Researcher: The target is a bacterial N-(5'-phosphoribosyl)anthranilate isomerase: MRCVIKAKICGITNLEDALFAANNGAWAIGFNFYKNSPRYVSLEKAREITSQLPIHVIKVGILIDYSQDEMLDALEFLDLIQIYQLHFKLPLDKKRIILALQASSKDELPESSILQEYGFILLDAPKRQDGLLGGTGRLANWDLARELTDYKLILAGGLNNLNVDAAIKHVQPFAVDVASGVEERPGIKNPLAIKEFLMRCKNVK

The starting design is a 73-residue minibinder: EEDEEDKFEASLIPRKKNSDFVYGFFINKKGYFKAFRIPKSIPEDQRKAVAEKIQEAYKASDEYKVKVELFDQ

The predicted pose of the binder on its target:
Amino acid sequence: MRCVIKAKICGITNLEDALFAANNGAWAIGFNFYKNSPRYVSLEKAREITSQLPIHVIKVGILIDYSQDEMLDALEFLDLIQIYQLHFKLPLDKKRIILALQASSKDELPESSILQEYGFILLDAPKRQDGLLGGTGRLANWDLARELTDYKLILAGGLNNLNVDAAIKHVQPFAVDVASGVEERPGIKNPLAIKEFLMRCKNVK
Amino acid sequence: EEDEEDKFEASLIPRKKNSDFVYGFFINKKGYFKAFRIPKSIPEDQRKAVAEKIQEAYKASDEYKVKVELFDQ
């Protein structure tokens, strides 16, 4: 199998879902620390969950509205931090950061010299008409995503088992990201949906 | 040169909020980064030595061996 696309299962809130994703080949597990998210999990709970995961699984924390203290708490037990805003005072190498973008066109991207500093670039669905809300279920601009594949691009935005094959074929990303697309309900994963999603990433044609 | 690449430099980071811990990180020349914490019950003049012990234990751990390989590309 030469064309294996890495998969990040985001919005994990409990150990059972985390272990299932990890044991079925997830490259990364994501935890959302934004309290207004329906997929919110506390730092303390995420620390408990990650302590029981296989070492090789990448543990990602999504920080949207955070303080330096919250970032330091997260970095103690996580491998990567995902952020949506450029930040000038980070205590760590940006190679450990996923910079998430909600751009609809090339004009909305930061300069390439900035993007190159980050270990990963994630392209999410464009901003909603009502503001800076992520996790909408809408698709990212896949044509724009194709222009970003010189970075370690994580393609996100509305992916599920019905569209991930097409997304991979169109974009050829470093990884794909899924949250609601493999859920039974917000914050609770559907195991069969996770397993199928991960199998599709392993068997790219 | 290998000694320099495998050496970690530790830094302790002051925190503004009330906490039972002091946080820090160490980095080697290959760019591998690891954050850590030390209980505030450890006296300030002993924290550097504790940080060095944490670093040594981590470098011997399975986590380091696995993670440095994954990120060293």

How does it sit on the target?

Modeller: It has no dependable placement. All structures and outcomes here are computed, and none is confirmed by experiment.

Researcher: What does F71L do in the binder's third helix?

Modeller: Computed binding goes up sharply, making this variant the incumbent, the design that edits build on. The binder now settles, with L71 against the target's I58, L80, R96 and F120 and a backbone hydrogen bond to target K152. Leucine probably fits this largely hydrophobic patch better than a rigid ring.

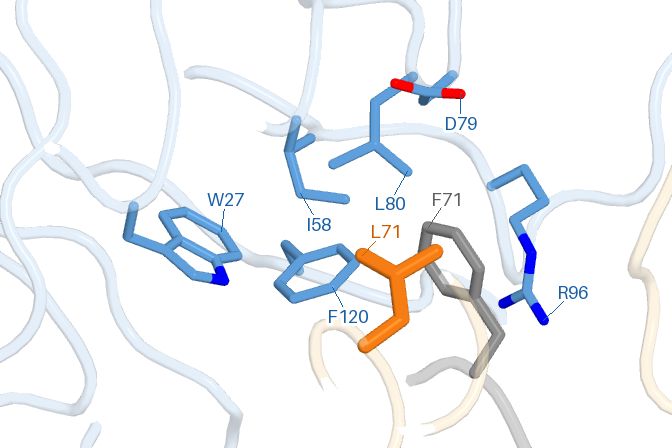
F71L near target I58, L80, R96 and F120, with the old side chain gray, the new one orange and target residues blue. Throughout, dashed lines are the polar contacts of just the one model drawn; the text counts only contacts that most of the models share.

Researcher: And K16E, in a binder loop?

Modeller: Computed binding goes down steeply, so lysine stays. K16 forms a salt bridge with target D73, whereas glutamate makes a backbone hydrogen bond to target D69 and brings two negative charges together. Trading attraction for repulsion plausibly hurts this design.

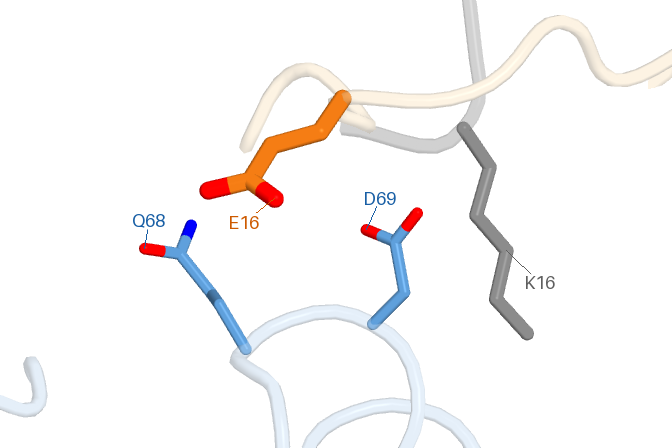
K16E beside target Q68 and D69, with the old binder superimposed on the new pose.

Researcher: What about E1N/Y23T?

Modeller: Computed binding goes up greatly, and both edits carry forward. Binder position 1 has no lasting contact either way. In the second strand, tyrosine only grazes target E76, while threonine rests on target L72. Binder K16 also leaves target D73 for Q68 and D69. The smaller side chain may seat the strand better, though neither edit is tested alone.

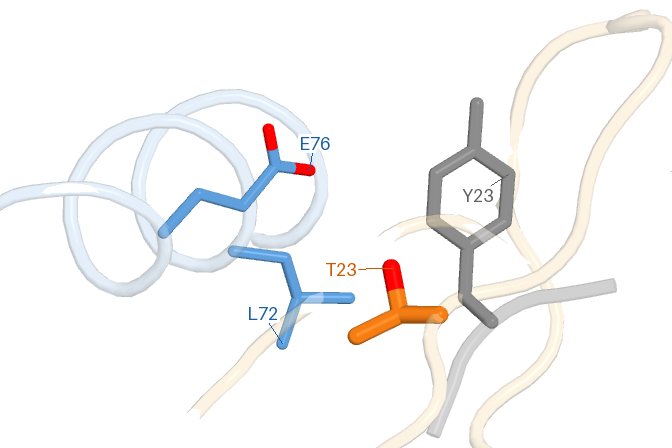
Y23T with target L72 and E76.

Researcher: How does K16E fare on this incumbent?

Modeller: Computed binding is about level, and the edit is not kept. Glutamate retains contact with target Q68 and the backbone bond to D69, despite the like charge, although binder R15 and L71 shed some contacts. Lysine now has no salt bridge to lose, which may explain the tolerance.

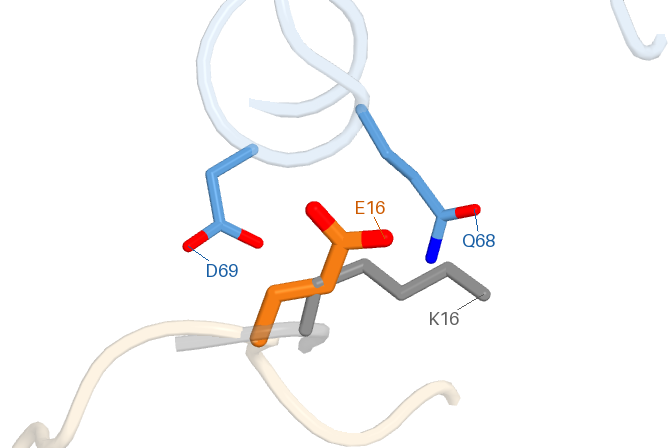
K16E next to target Q68 and D69.

Researcher: What happens with R15K/K67Y?

Modeller: Computed binding goes far down, and the pose becomes uncertain. In the incumbent, loop residue R15 pairs with target D69 and D73, while K67 in the third helix pairs with target D79. Lysine offers fewer hydrogen bonds than arginine and tyrosine lacks the charge, so either edit could be responsible.

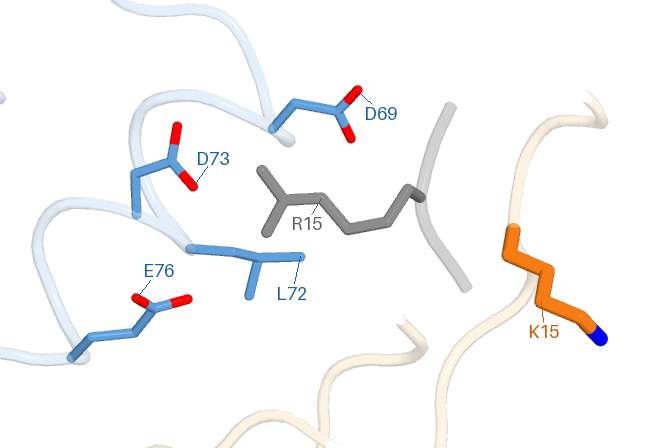
R15K overlaid on the earlier design's pose, near target D69, L72 and D73.

Researcher: And I13H/F33R/F36W/L71Q?

Modeller: That sends computed binding down heavily. In the first strand, H13 only brushes target L72, where isoleucine packs. In the third, R33 keeps target L75 and L92 and bonds to P91's backbone but loses D79 and R96; binder position 36 stays marginal. Binder Q71 loses the leucine's contacts. Placing polar groups on hydrophobic patches is a likely cost, but the edits cannot be separated.

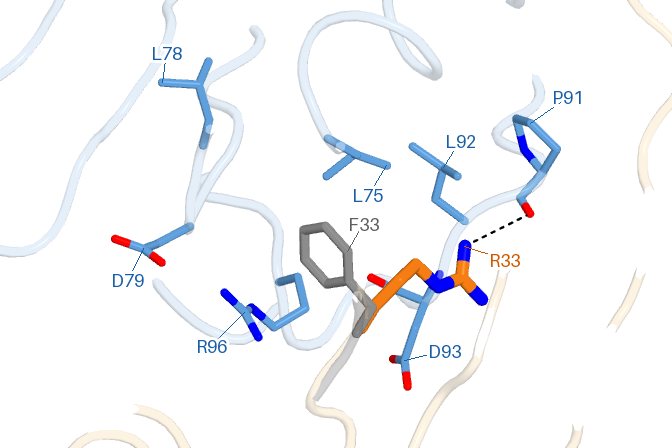
F33R among target L75, D79, P91, L92 and R96.

Researcher: What does K17L do?

Modeller: Computed binding hardly moves, and the incumbent stands. Both residues at this loop position make a backbone hydrogen bond to target D69, suggesting that the side chain matters little.

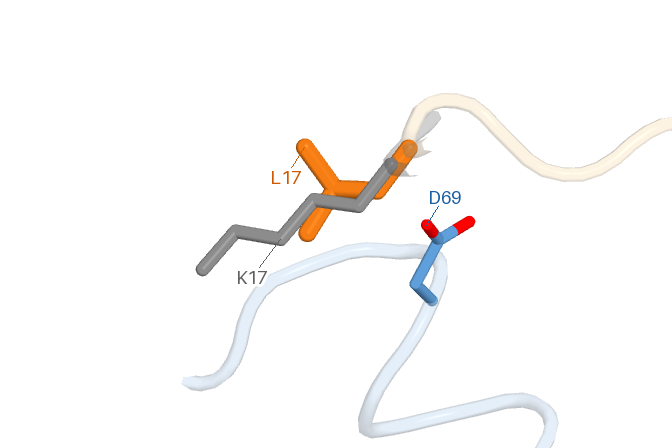
K17L beside target D69.

Researcher: And R15Y, in the same loop?

Modeller: Computed binding goes down sharply. Arginine bridges to target D69 and D73 and leans on L72, while tyrosine finds no stable partner. Binder K16 and K17 also lose their backbone bonds to target D69, although K16 regains D73. Arginine seems to anchor the loop on this acidic patch.

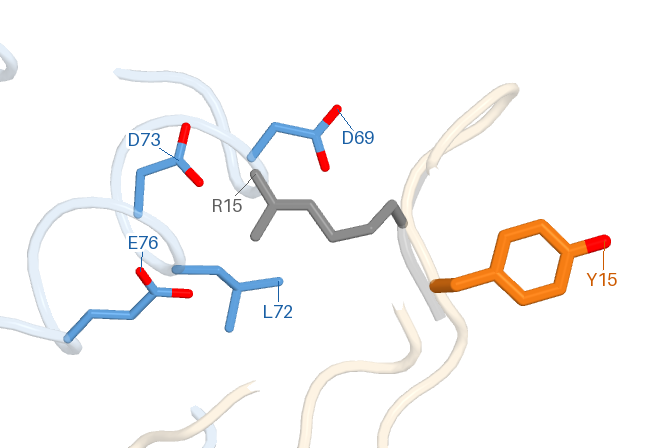
R15Y near target D69, L72 and D73.

Researcher: How about R37E, in the third strand?

Modeller: Computed binding again goes down by a large margin. Arginine forms salt bridges with target D73 and E76, despite lying near target R47. Glutamate loses both and still lies against E76, so charge repulsion probably adds to the loss.

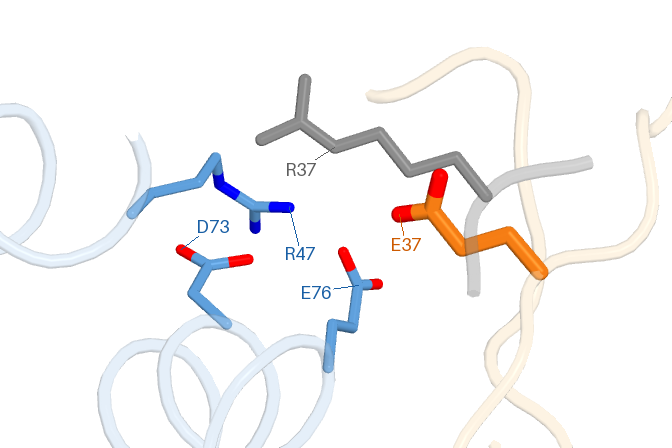
R37E with target R47, D73 and E76.

Researcher: What comes of F21V/F25D/F33Y/R37I?

Modeller: Computed binding goes a long way down, leaving no reliable pose. The incumbent's F21 scarcely meets the target, but its second-strand neighbour F25 covers target P91 and L92. Putting a charge there, adding a hydroxyl to binder F33 and removing R37's salt bridges could each contribute.

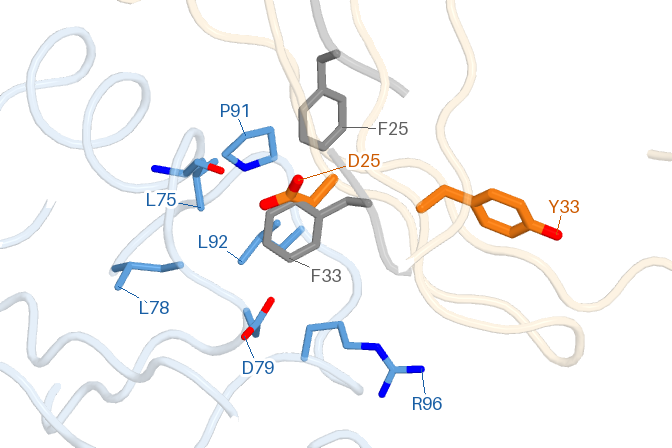
F33Y and F25D overlaid on the earlier design's pose, near target L75, P91, L92 and R96.

Researcher: And K16Q/K30E/A35V/K67M?

Modeller: Computed binding goes down steeply, and the binder cannot be placed with confidence. Methionine cannot keep K67's salt bridge to target D79, and valine may crowd the spot where third-strand A35 meets target L75 and E76. Binder K16 and K30 have backbone bonds to target D69 and R96 in the incumbent. No single cause is isolated.

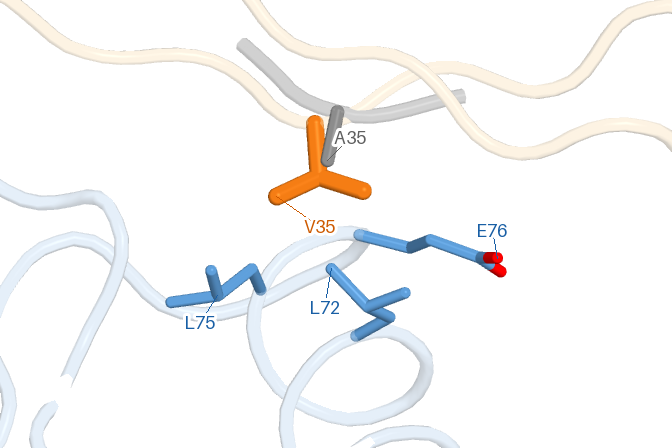
A35V overlaid on the earlier design's pose, beside target L72, L75 and E76.

Researcher: What about T23E/Y32H?

Modeller: With that pair, computed binding goes far down and the pose is unresolved. The incumbent's T23 touches target L72, and its third-strand Y32 lies against target R96. Glutamate may be unwelcome near the acidic target D73 and E76, but this variant cannot establish that.

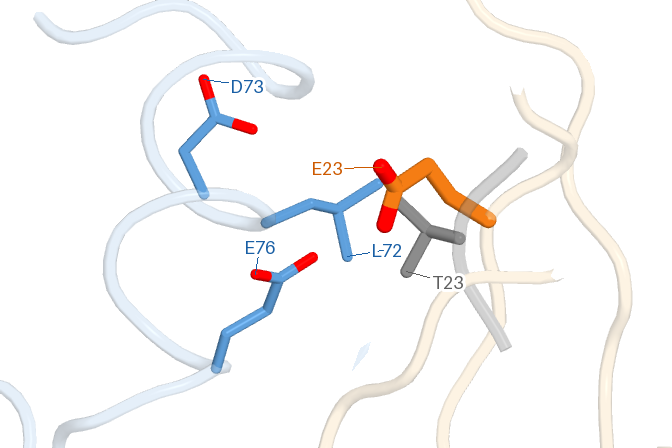
T23E near target L72, D73 and E76.

Researcher: What comes of K16E/I27Q/Y32H/I54R?

Modeller: Computed binding goes up, and this variant becomes the incumbent. In the second strand, Q27 exchanges isoleucine's contact with target L92 for hydrogen bonds to the backbone of target P91 and D93. Binder H32 stays against target R96 and adds a hydrogen bond. E16 keeps its backbone bond to target D69, while position 54, in the binder's second helix, has no steady contact before or after. The new hydrogen bonds may explain the gain, though credit belongs to the set. Histidine's presence here also points toward T23E as the earlier problem.

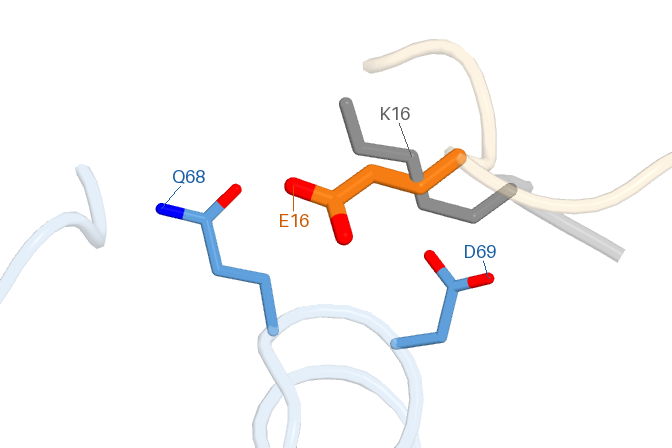
K16E with target Q68 and D69.

Researcher: And I13P/T23G/F25Y/K67D?

Modeller: Computed binding goes down greatly, with no trustworthy placement. The incumbent's I13, T23 and F25 together cover target L72, P91 and L92, and its K67 bonds to target D79 and the backbone of I55 and V57. Proline and glycine may destabilize the strands, and aspartate could repel D79.

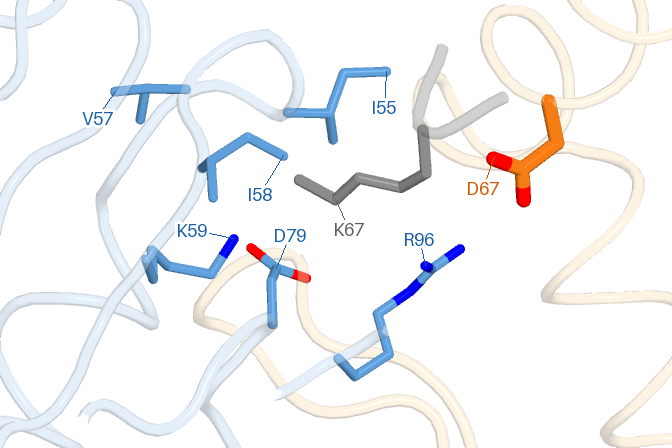
K67D overlaid on the earlier design's pose, near target I55, V57 and D79.

Researcher: What does A35R do?

Modeller: It takes computed binding down. Alanine sits against target L75 and E76; arginine keeps L75 and reaches L72 and the backbone of P91. Meanwhile binder I13, F25 and Q27 lose their contacts with P91, suggesting that the long side chain displaces its neighbours.

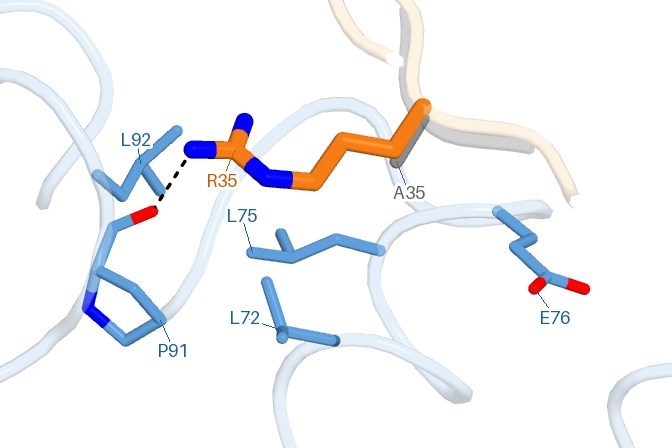
A35R among target L72, L75, E76 and P91.

Researcher: How about I13M/R15T/G31L/F33Q?

Modeller: Computed binding goes down heavily, and no clear pose emerges. Threonine cannot supply R15's salt bridges, and glutamine removes F33's ring from target L75 and L92. Leucine might disturb the backbone bond between third-strand G31 and target R96, and methionine might alter I13's packing. Their separate effects are unknown.

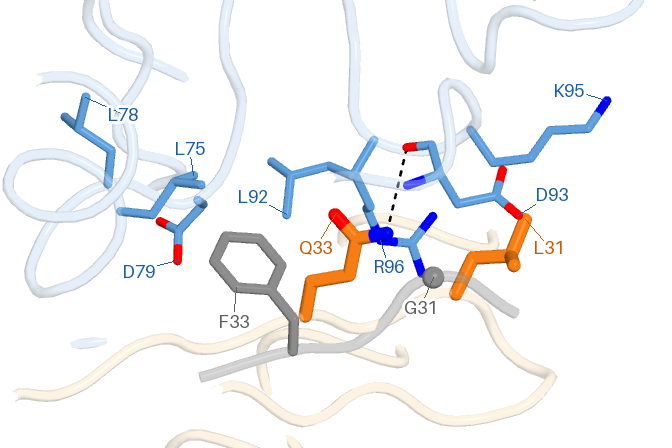
F33Q and G31L near target L75, L92, K95 and R96.

Researcher: And L70M, in the third helix?

Modeller: Computed binding is essentially unchanged, so leucine stays. Methionine loses target H56 but keeps contact with I58 and the backbone bond to target W27. A similar hydrophobic side chain appears to serve about as well.

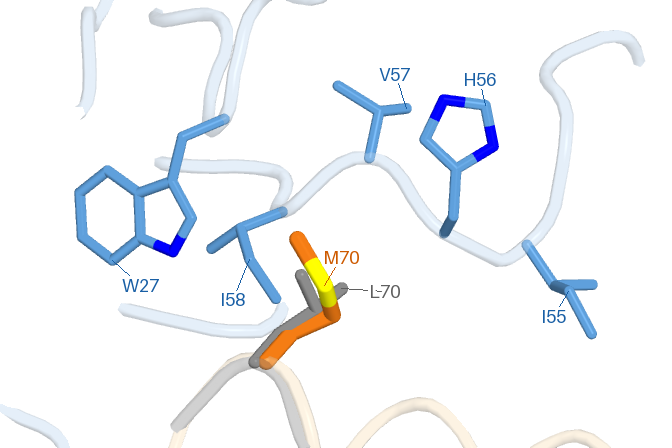
L70M beside target W27, H56 and I58.

Researcher: Which design is best overall?

Modeller: The one carrying E1N/K16E/Y23T/I27Q/Y32H/I54R/F71L, with computed binding far above the start and a confidently predicted interface.

Its sequence is: NEDEEDKFEASLIPREKNSDFVTGFFQNKKGHFKAFRIPKSIPEDQRKAVAEKRQEAYKASDEYKVKVELLDQ

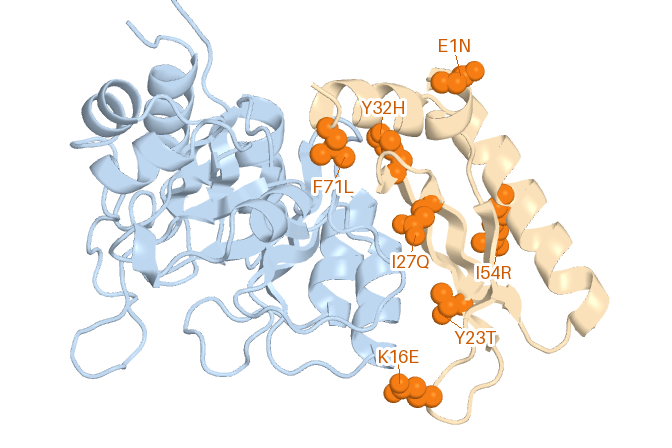
The final complex, with the target pale blue, the binder pale orange and side chains that differ from the start as orange spheres.

Researcher: What does this target want from a binder?

Modeller: The predictions favor hydrophobic packing flanked by positive charges. Single edits support leucine at binder position 71, against target I58 and L80, and arginines at 15 and 37, facing target D69, D73 and E76. They also favor small alanine over arginine at 35.

Combined edits suggest, less firmly, lysine at binder position 67 for target D79, threonine at 23, and hydrophobic residues at 13, 25 and 33 over target L72, L75, P91 and L92. Hydrogen-bonding side chains at binder 27 and 32 appear to suit the target's P91 to R96 loop.

Binder positions 17 and 70 tolerate the substitutions tried, while 16 depends on context. The predictions argue against removing the anchoring salt bridges, placing acids at 23, 37 or 67, or making the hydrophobic contacts polar.